The target, subunit p30 of RNase P from Caldivirga, had the sequence: MFIETHLVTSDEHVLRSLLRLNYIAVVSLARIKDAGDDLLILRKIRGLRRRIPFTVTFIEGNNRYMLNKYITNDNIDVITILPGPEYPSRRQLSIIEDEGKYIELVALPFVRRGLIGDLSKVALDIMDYSTKAVLTIGVESINDVKNPIDLVNLMTLLTGDKGYWIKAIKDNPISLIVDSIYKSGVCI

The starting design, a 63-residue minibinder, had the sequence: MSEEEIEKLVEKFEKGYFAIMREDEVEQFEKIYSGFKSKDVVVIELGPGLYLVFYRENYRKYQ

Computed backbone of the complex, before any changes:
Amino acid sequence: MFIETHLVTSDEHVLRSLLRLNYIAVVSLARIKDAGDDLLILRKIRGLRRRIPFTVTFIEGNNRYMLNKYITNDNIDVITILPGPEYPSRRQLSIIEDEGKYIELVALPFVRRGLIGDLSKVALDIMDYSTKAVLTIGVESINDVKNPIDLVNLMTLLTGDKGYWIKAIKDNPISLIVDSIYKSGVCI
Amino acid sequence: MSEEEIEKLVEKFEKGYFAIMREDEVEQFEKIYSGFKSKDVVVIELGPGLYLVFYRENYRKYQ
Repeated sequence: MFIETHLVTSDEHVLRSLLRLNYIAVVSLARIKDAGDDLLILRKIRGLRRRIPFTVTFIEGNNRYMLNKYITNDNIDVITILPGPEYPSRRQLSIIEDEGKYIELVALPFVRRGLIGDLSKVALDIMDYSTKAVLTIGVESINDVKNPIDLVNLMTLLTGDKGYWIKAIKDNPISLIVDSIYKSGVCI
Repeated sequence: MSEEEIEKLVEKFEKGYFAIMREDEVEQFEKIYSGFKSKDVVVIELGPGLYLVFYRENYRKYQ
């Protein structure tokens, strides 16, 4: 059972393909209306929002100045790591862990651009500081839909730790969804 | 779960709340609550022994 935490499309064919691969939930940047009831849909919203049911709030970790502004904000659930000019400092990673926030590593943009060095470096830093890492594909199209075990194999090659990244594709995405639903104020 | 706890849970569901339950709680709820099928209760397994439970009509509000 898998969760895609950085879905970039509302394409019905993508959603059906995810269901066939035993995905149970998605956190979507795209608005999804008539997805049926077989897939749990949460919205992914950038920046500060009031708590809305079935919403995950995030900021990008590629700007250390902006990260400092929001790293302690209770309305931000996730720090999302995408390719960029910089990544969170070790001190910022420590604060993110202390604040109980998730660090989400979106793999496909790194792989597509051949940024394996960046991916390796930021992954090793995350492992040193975070117990709440989330690993996701960042699905944009039907061809991106894959079993996330392939990501675990890649991360094991890059970092040497399989168990950490298995937790990052299974346990931690579930905890993120559960925490988000509880914080909505309509879950008992 | 007792019948009293289930009655309180149903009152919350009628108000649009969701619940996260363990497997044994889901089994007890299904056994005791006569409206389980007629109210179209949705049960989604989030992980081993962890379930999200709600009325489908309440979820559709956020679609």

The site combined a hydrophobic face, formed by the target's L40, F54, V178, I181 and Y182, with its C-terminal tail, V186 to I188, and an acidic loop bearing D37. The binder's F18 and I20 made backbone hydrogen bonds to the tail, its sheet laid I44 and L52 against the face, and its third helix supplied R56, Y59 and Y62. All structures and binding effects described here were predicted, and none was measured. Each round altered the best design so far, called the reference, and was compared with it.

In round 1, F18D+E45R ranked lower than the starting design. The binder's loop residue F18 had rested against the target's F54 and V186, and E45, in the second strand, against its M1. The variant could not be placed reliably on the target. A carboxylate among nonpolar groups is costly and may explain this, although the charge reversal at 45 could have contributed.

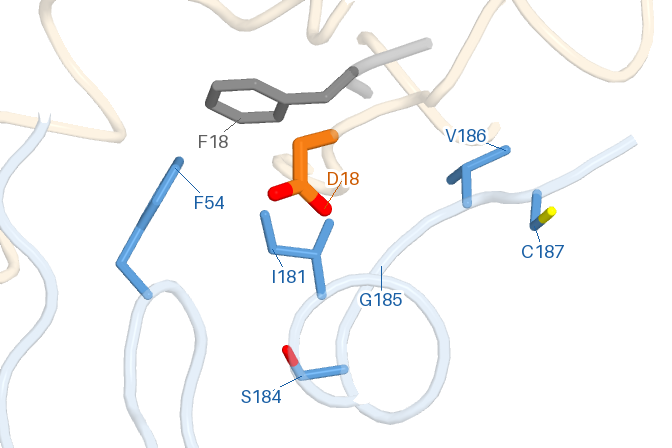
F18D beside the target's F54, I181 and V186, with the old side chain gray, the new one orange and target residues blue. In every panel, a dashed line is a polar contact in that particular model; the text follows the consensus of the predictions, so the two can differ.

Round 2, L50V+R56S+Y59M, was predicted to impair binding. The binder's L50, in the third strand, had only grazed the target's I174 and V178. Its R56 had formed a salt bridge with the target's D37, while Y59 lay on L40 and F54 and hydrogen-bonded to the backbone of I41. The new binding mode was uncertain, but serine lacks the charge and methionine the hydroxyl, so both polar links were presumably lost.

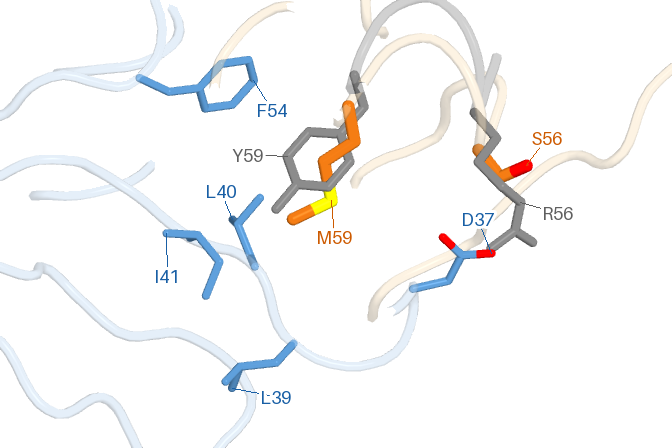
R56S and Y59M near the target's D37, L40, I41 and F54.

With E27K+I44F in round 3, computed binding went up sharply. In the binder's second strand, I44 had touched only the target's L40, whereas phenylalanine also reached I24, D38 and L39. Position 27, in the second helix, made no lasting contact with either side chain. The broader ring was the likelier cause, though an effect of charge could not be excluded. Despite the loss of the backbone hydrogen bond from the binder's I20 to the target's I188, this became the reference.

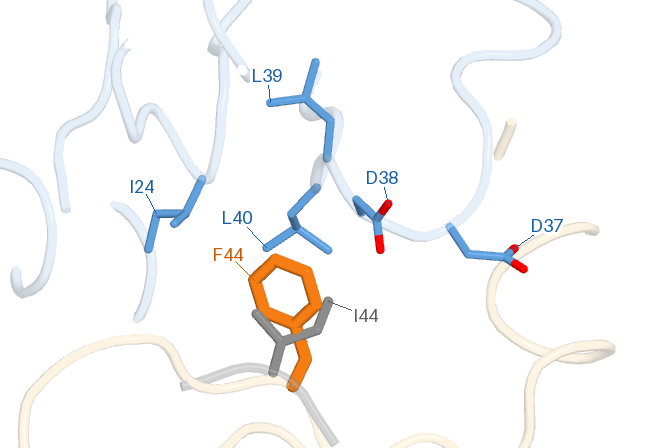
I44F among the target's I24, D38, L39 and L40.

F36Y, in round 4, left the ranking essentially unchanged. Neither ring at this position in the binder's second helix engaged the target steadily, so the added hydroxyl had no evident partner there. It was not retained.

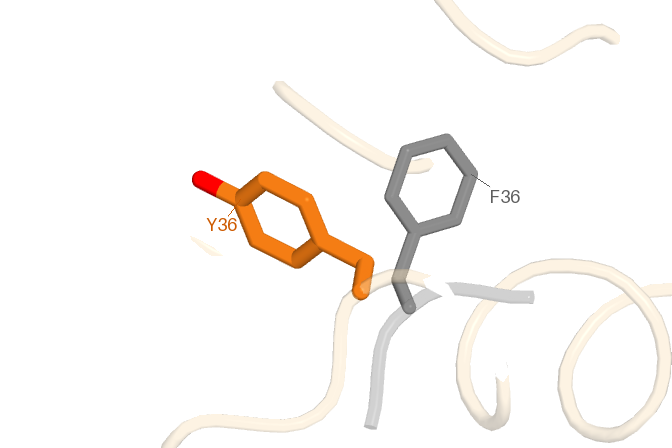
F36Y, with no target residue near enough to be drawn.

In round 5, L9I made little difference to predicted binding. Both isomers, in the binder's first helix, leaned on the target's I188. The backbone bond between the binder's I20 and that residue returned without apparent benefit, and the reference stood.

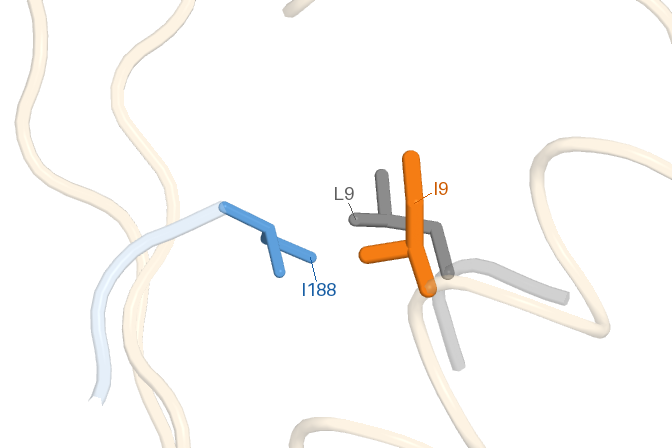
L9I next to the target's I188.

E45Q ranked higher in round 6 and was carried forward. The binder's glutamate and its replacement both touched the target's M1, so the contacts did not explain the gain. Shedding a negative charge may have helped, since glutamine keeps nearly the same shape.

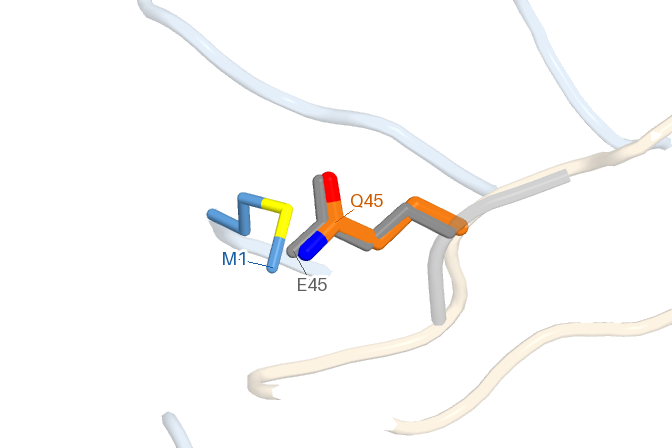
E45Q next to the target's M1.

Round 7 brought K12R+L46V+R56W, and computed binding fell steeply. In the binder's first helix, R12 met the target's I188 as lysine had. In the second strand, L46 had brushed several target residues, including I24, L40 and I174, while the shorter valine settled on V178. W56 lay against the target's G36 and D37 but could not form a salt bridge, and the binder's F44 slipped off I24. The lost ion pair was one plausible cause among several.

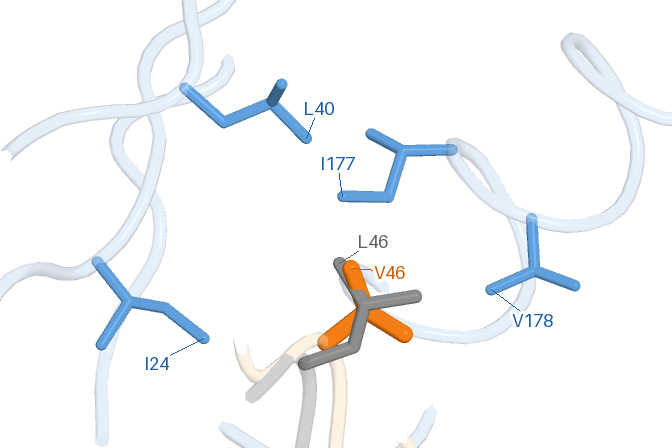
L46V near the target's I24, L40, I177 and V178.

F18I, in round 8, was predicted to improve binding and entered the reference. The binder's isoleucine kept the contacts with the target's F54 and V186 and the backbone bonds to V186 and I188, and additionally reached I181. Elsewhere, the binder's A19 gained I188 and L46 gained I174 and I177, while F44 left D38 and L39, and I20 left V178. The branched side chain appeared to fit better between tail and helix, allowing the binder to reseat.

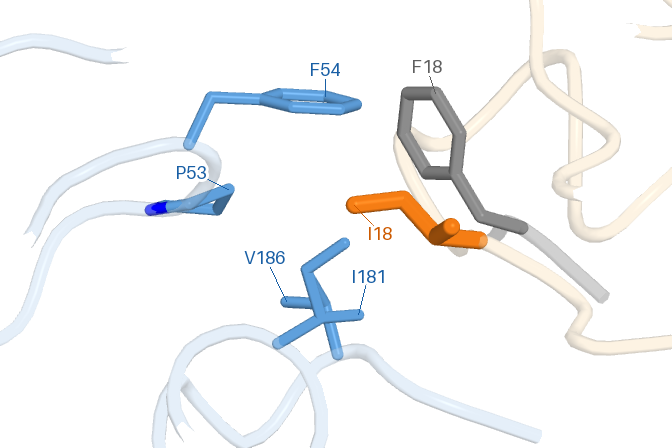
I18 in place of F18, among the target's P53, F54, I181 and V186.

Y17L+L52Y+Q63Y ranked far lower in round 9. The binder's L17, in a loop, kept the target's V186 and I188, and Y52, in the third strand, kept I181. At the binder's C-terminus, Q63 had hydrogen-bonded to the target's R31 and I41; tyrosine instead made a backbone bond to I32 and lay against I32, K33 and I41. Meanwhile the binder's L9, I18 and I20 lost I188, I181 and Y182, respectively. This suggested that gains at the rim had come at the expense of packing around the tail.

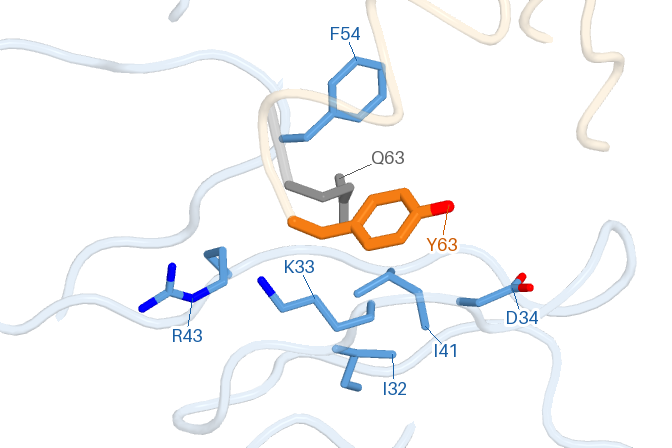
Q63Y near the target's I32, K33, I41 and R43.

Computed binding went down with Y33V+V42L in round 10. Position 33, in the binder's second helix, stayed clear of the target, while L42, in the second strand, reached the target's D37 as valine had not. The binder's Q63 also stopped resting on I41. Leucine is a poor partner for a carboxylate, but removing the tyrosine might equally have disturbed the binder's fold.

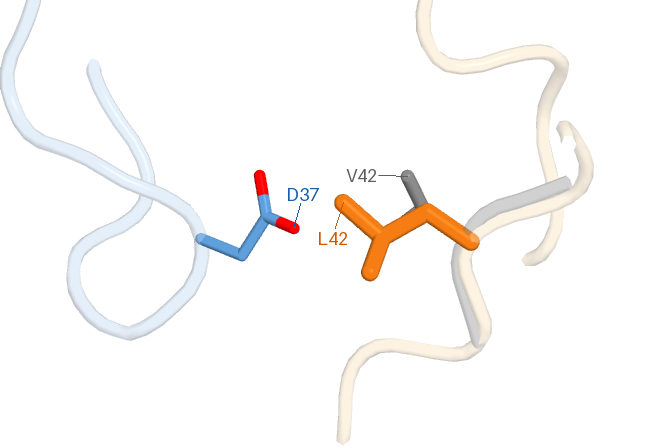
V42L beside the target's D37.

Round 11, I20H+L52V+F54Y, was predicted to impair binding severely. In the binder's first strand, I20 had lain on the target's Y182 and C187; histidine kept C187 but traded Y182 for V178 and I181. In the third strand, V52 still touched the target's I181, and Y54 still touched its L40 and F54. Two polar groups and a smaller side chain probably suited this hydrophobic face poorly, though their effects were not separated.

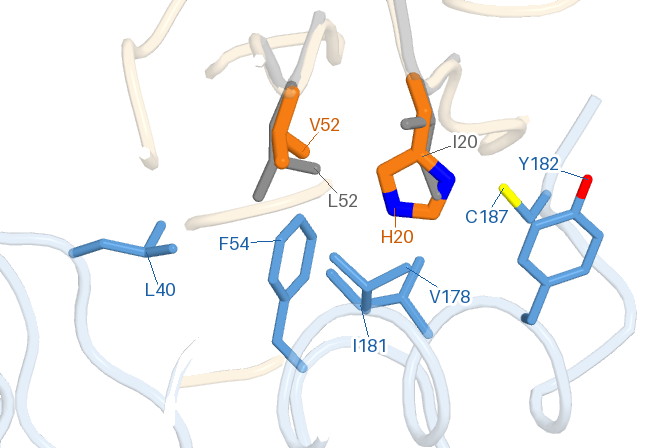
I20H and L52V near the target's V178, I181, Y182 and C187.

In round 12, F44K+L46M+L52F ranked lower. The binder's K44 preserved contact with the target's I24 and L40 and added hydrogen bonds to the backbone of I24 and D38. M46 exchanged the target's I174 for L40 while keeping I177, and F52 spread from I181 to L40, I177 and V178. More contacts were not enough, perhaps because lysine paid to shed water or because the ring at 52 crowded the interface.

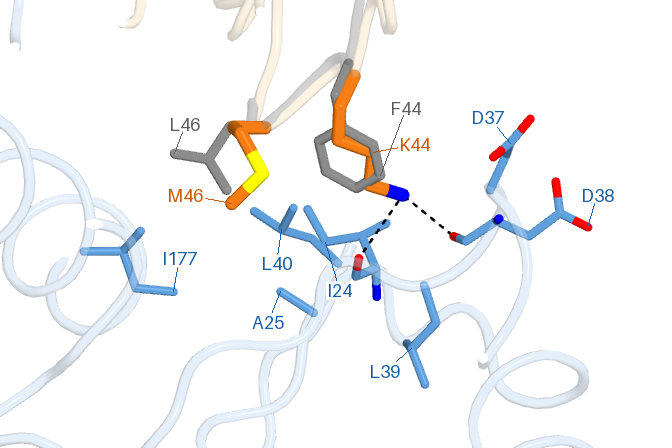
F44K and L46M near the target's I24, D38, L40 and I177.

L9I+K37G+G47A raised computed binding in round 13, and all three were kept. The binder's I9 touched the target's I188 as before, and loop position 37 stayed out of steady contact. In the second strand, G47 had only skimmed the target's M1 and I174, whereas alanine's methyl group rested on I174. The binder's I18 exchanged packing on V186 for P53, its I20 regained the bond to I188, and its F54 left L40. Since L9I alone had been neutral earlier, the gain probably came from the new methyl group, a more accommodating loop, or both.

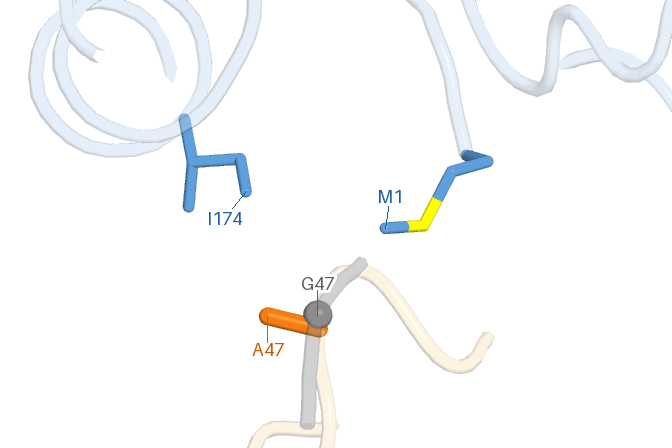
G47A near the target's M1 and I174.

With F44L+Y59W in round 14, the design ranked much lower. The binder's L44 kept the target's L40 and touched D38 but lost I24. W59 lay on the target's I41 and F54, giving up L40 and the hydrogen bond that tyrosine had made to I41. The binder's L46 also left I174, and I20 lost its bond to I188. Either substitution could have loosened the hold around the target's L40.

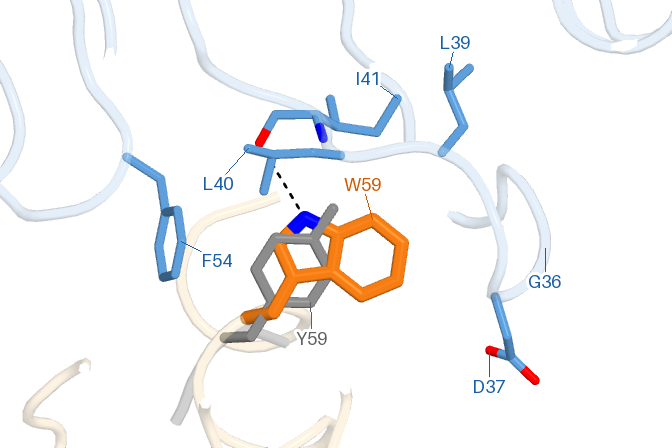
Y59W near the target's L40, I41 and F54.

K12R+I18V+F44L, in round 15, sent computed binding far down. The binder's R12 still met the target's I188. V18 kept its backbone bonds and the target's F54 but exchanged P53 and I181 for V186 and C187, and L44 touched only L40. The binder's L46 lost I174 and I177, and I20 again lost its bond to I188. The smaller side chains at 18 and 44 seemed to underfill their sites, although neither was tested alone.

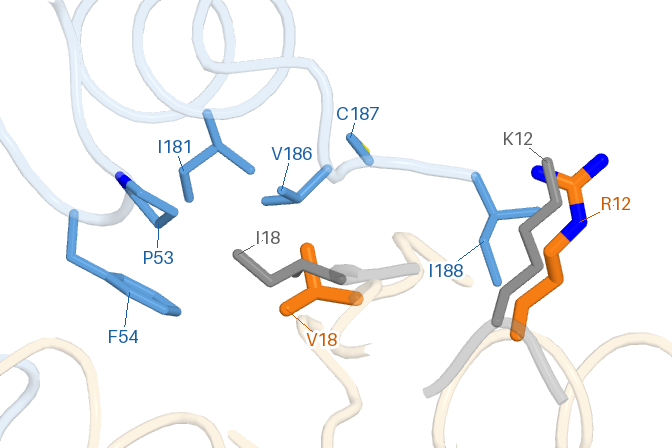
K12R and I18V near the target's P53, F54, I181, V186 and I188.

The best design overall came from round 13 and carried L9I+F18I+E27K+K37G+I44F+E45Q+G47A. It ranked far above the start, with a confidently predicted interface that also included a salt bridge from the binder's R60 to the target's D34.

Its sequence was: MSEEEIEKIVEKFEKGYIAIMREDEVKQFEKIYSGFGSKDVVVFQLAPGLYLVFYRENYRKYQ

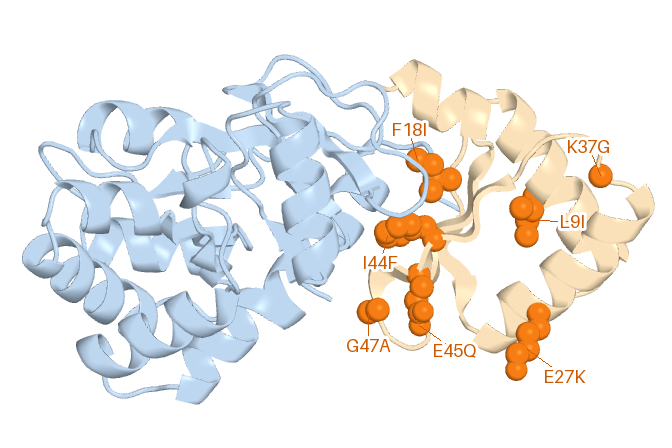
The final complex, with the target pale blue, the binder pale orange and side chains that differ from the start as orange spheres.

The predictions favored a binder that paired its backbone with the target's tail while covering the neighboring hydrophobic face. On the binder, this meant isoleucine at 18, reaching the target's P53, F54 and I181, and phenylalanine at 44, spanning I24 and L40. The best design also had aliphatic side chains at 20, 46 and 52, alanine at 47 against the target's I174, and neutral glutamine at 45. Along the edge, it kept arginine at 56 for the target's D37 and tyrosine at 59 for the backbone of I41. The changes to avoid, judged from combined substitutions, were polar or charged groups on the hydrophobic face, smaller side chains at 18 or 44, larger rings at 52 or 59, and loss of the positive charge at 56.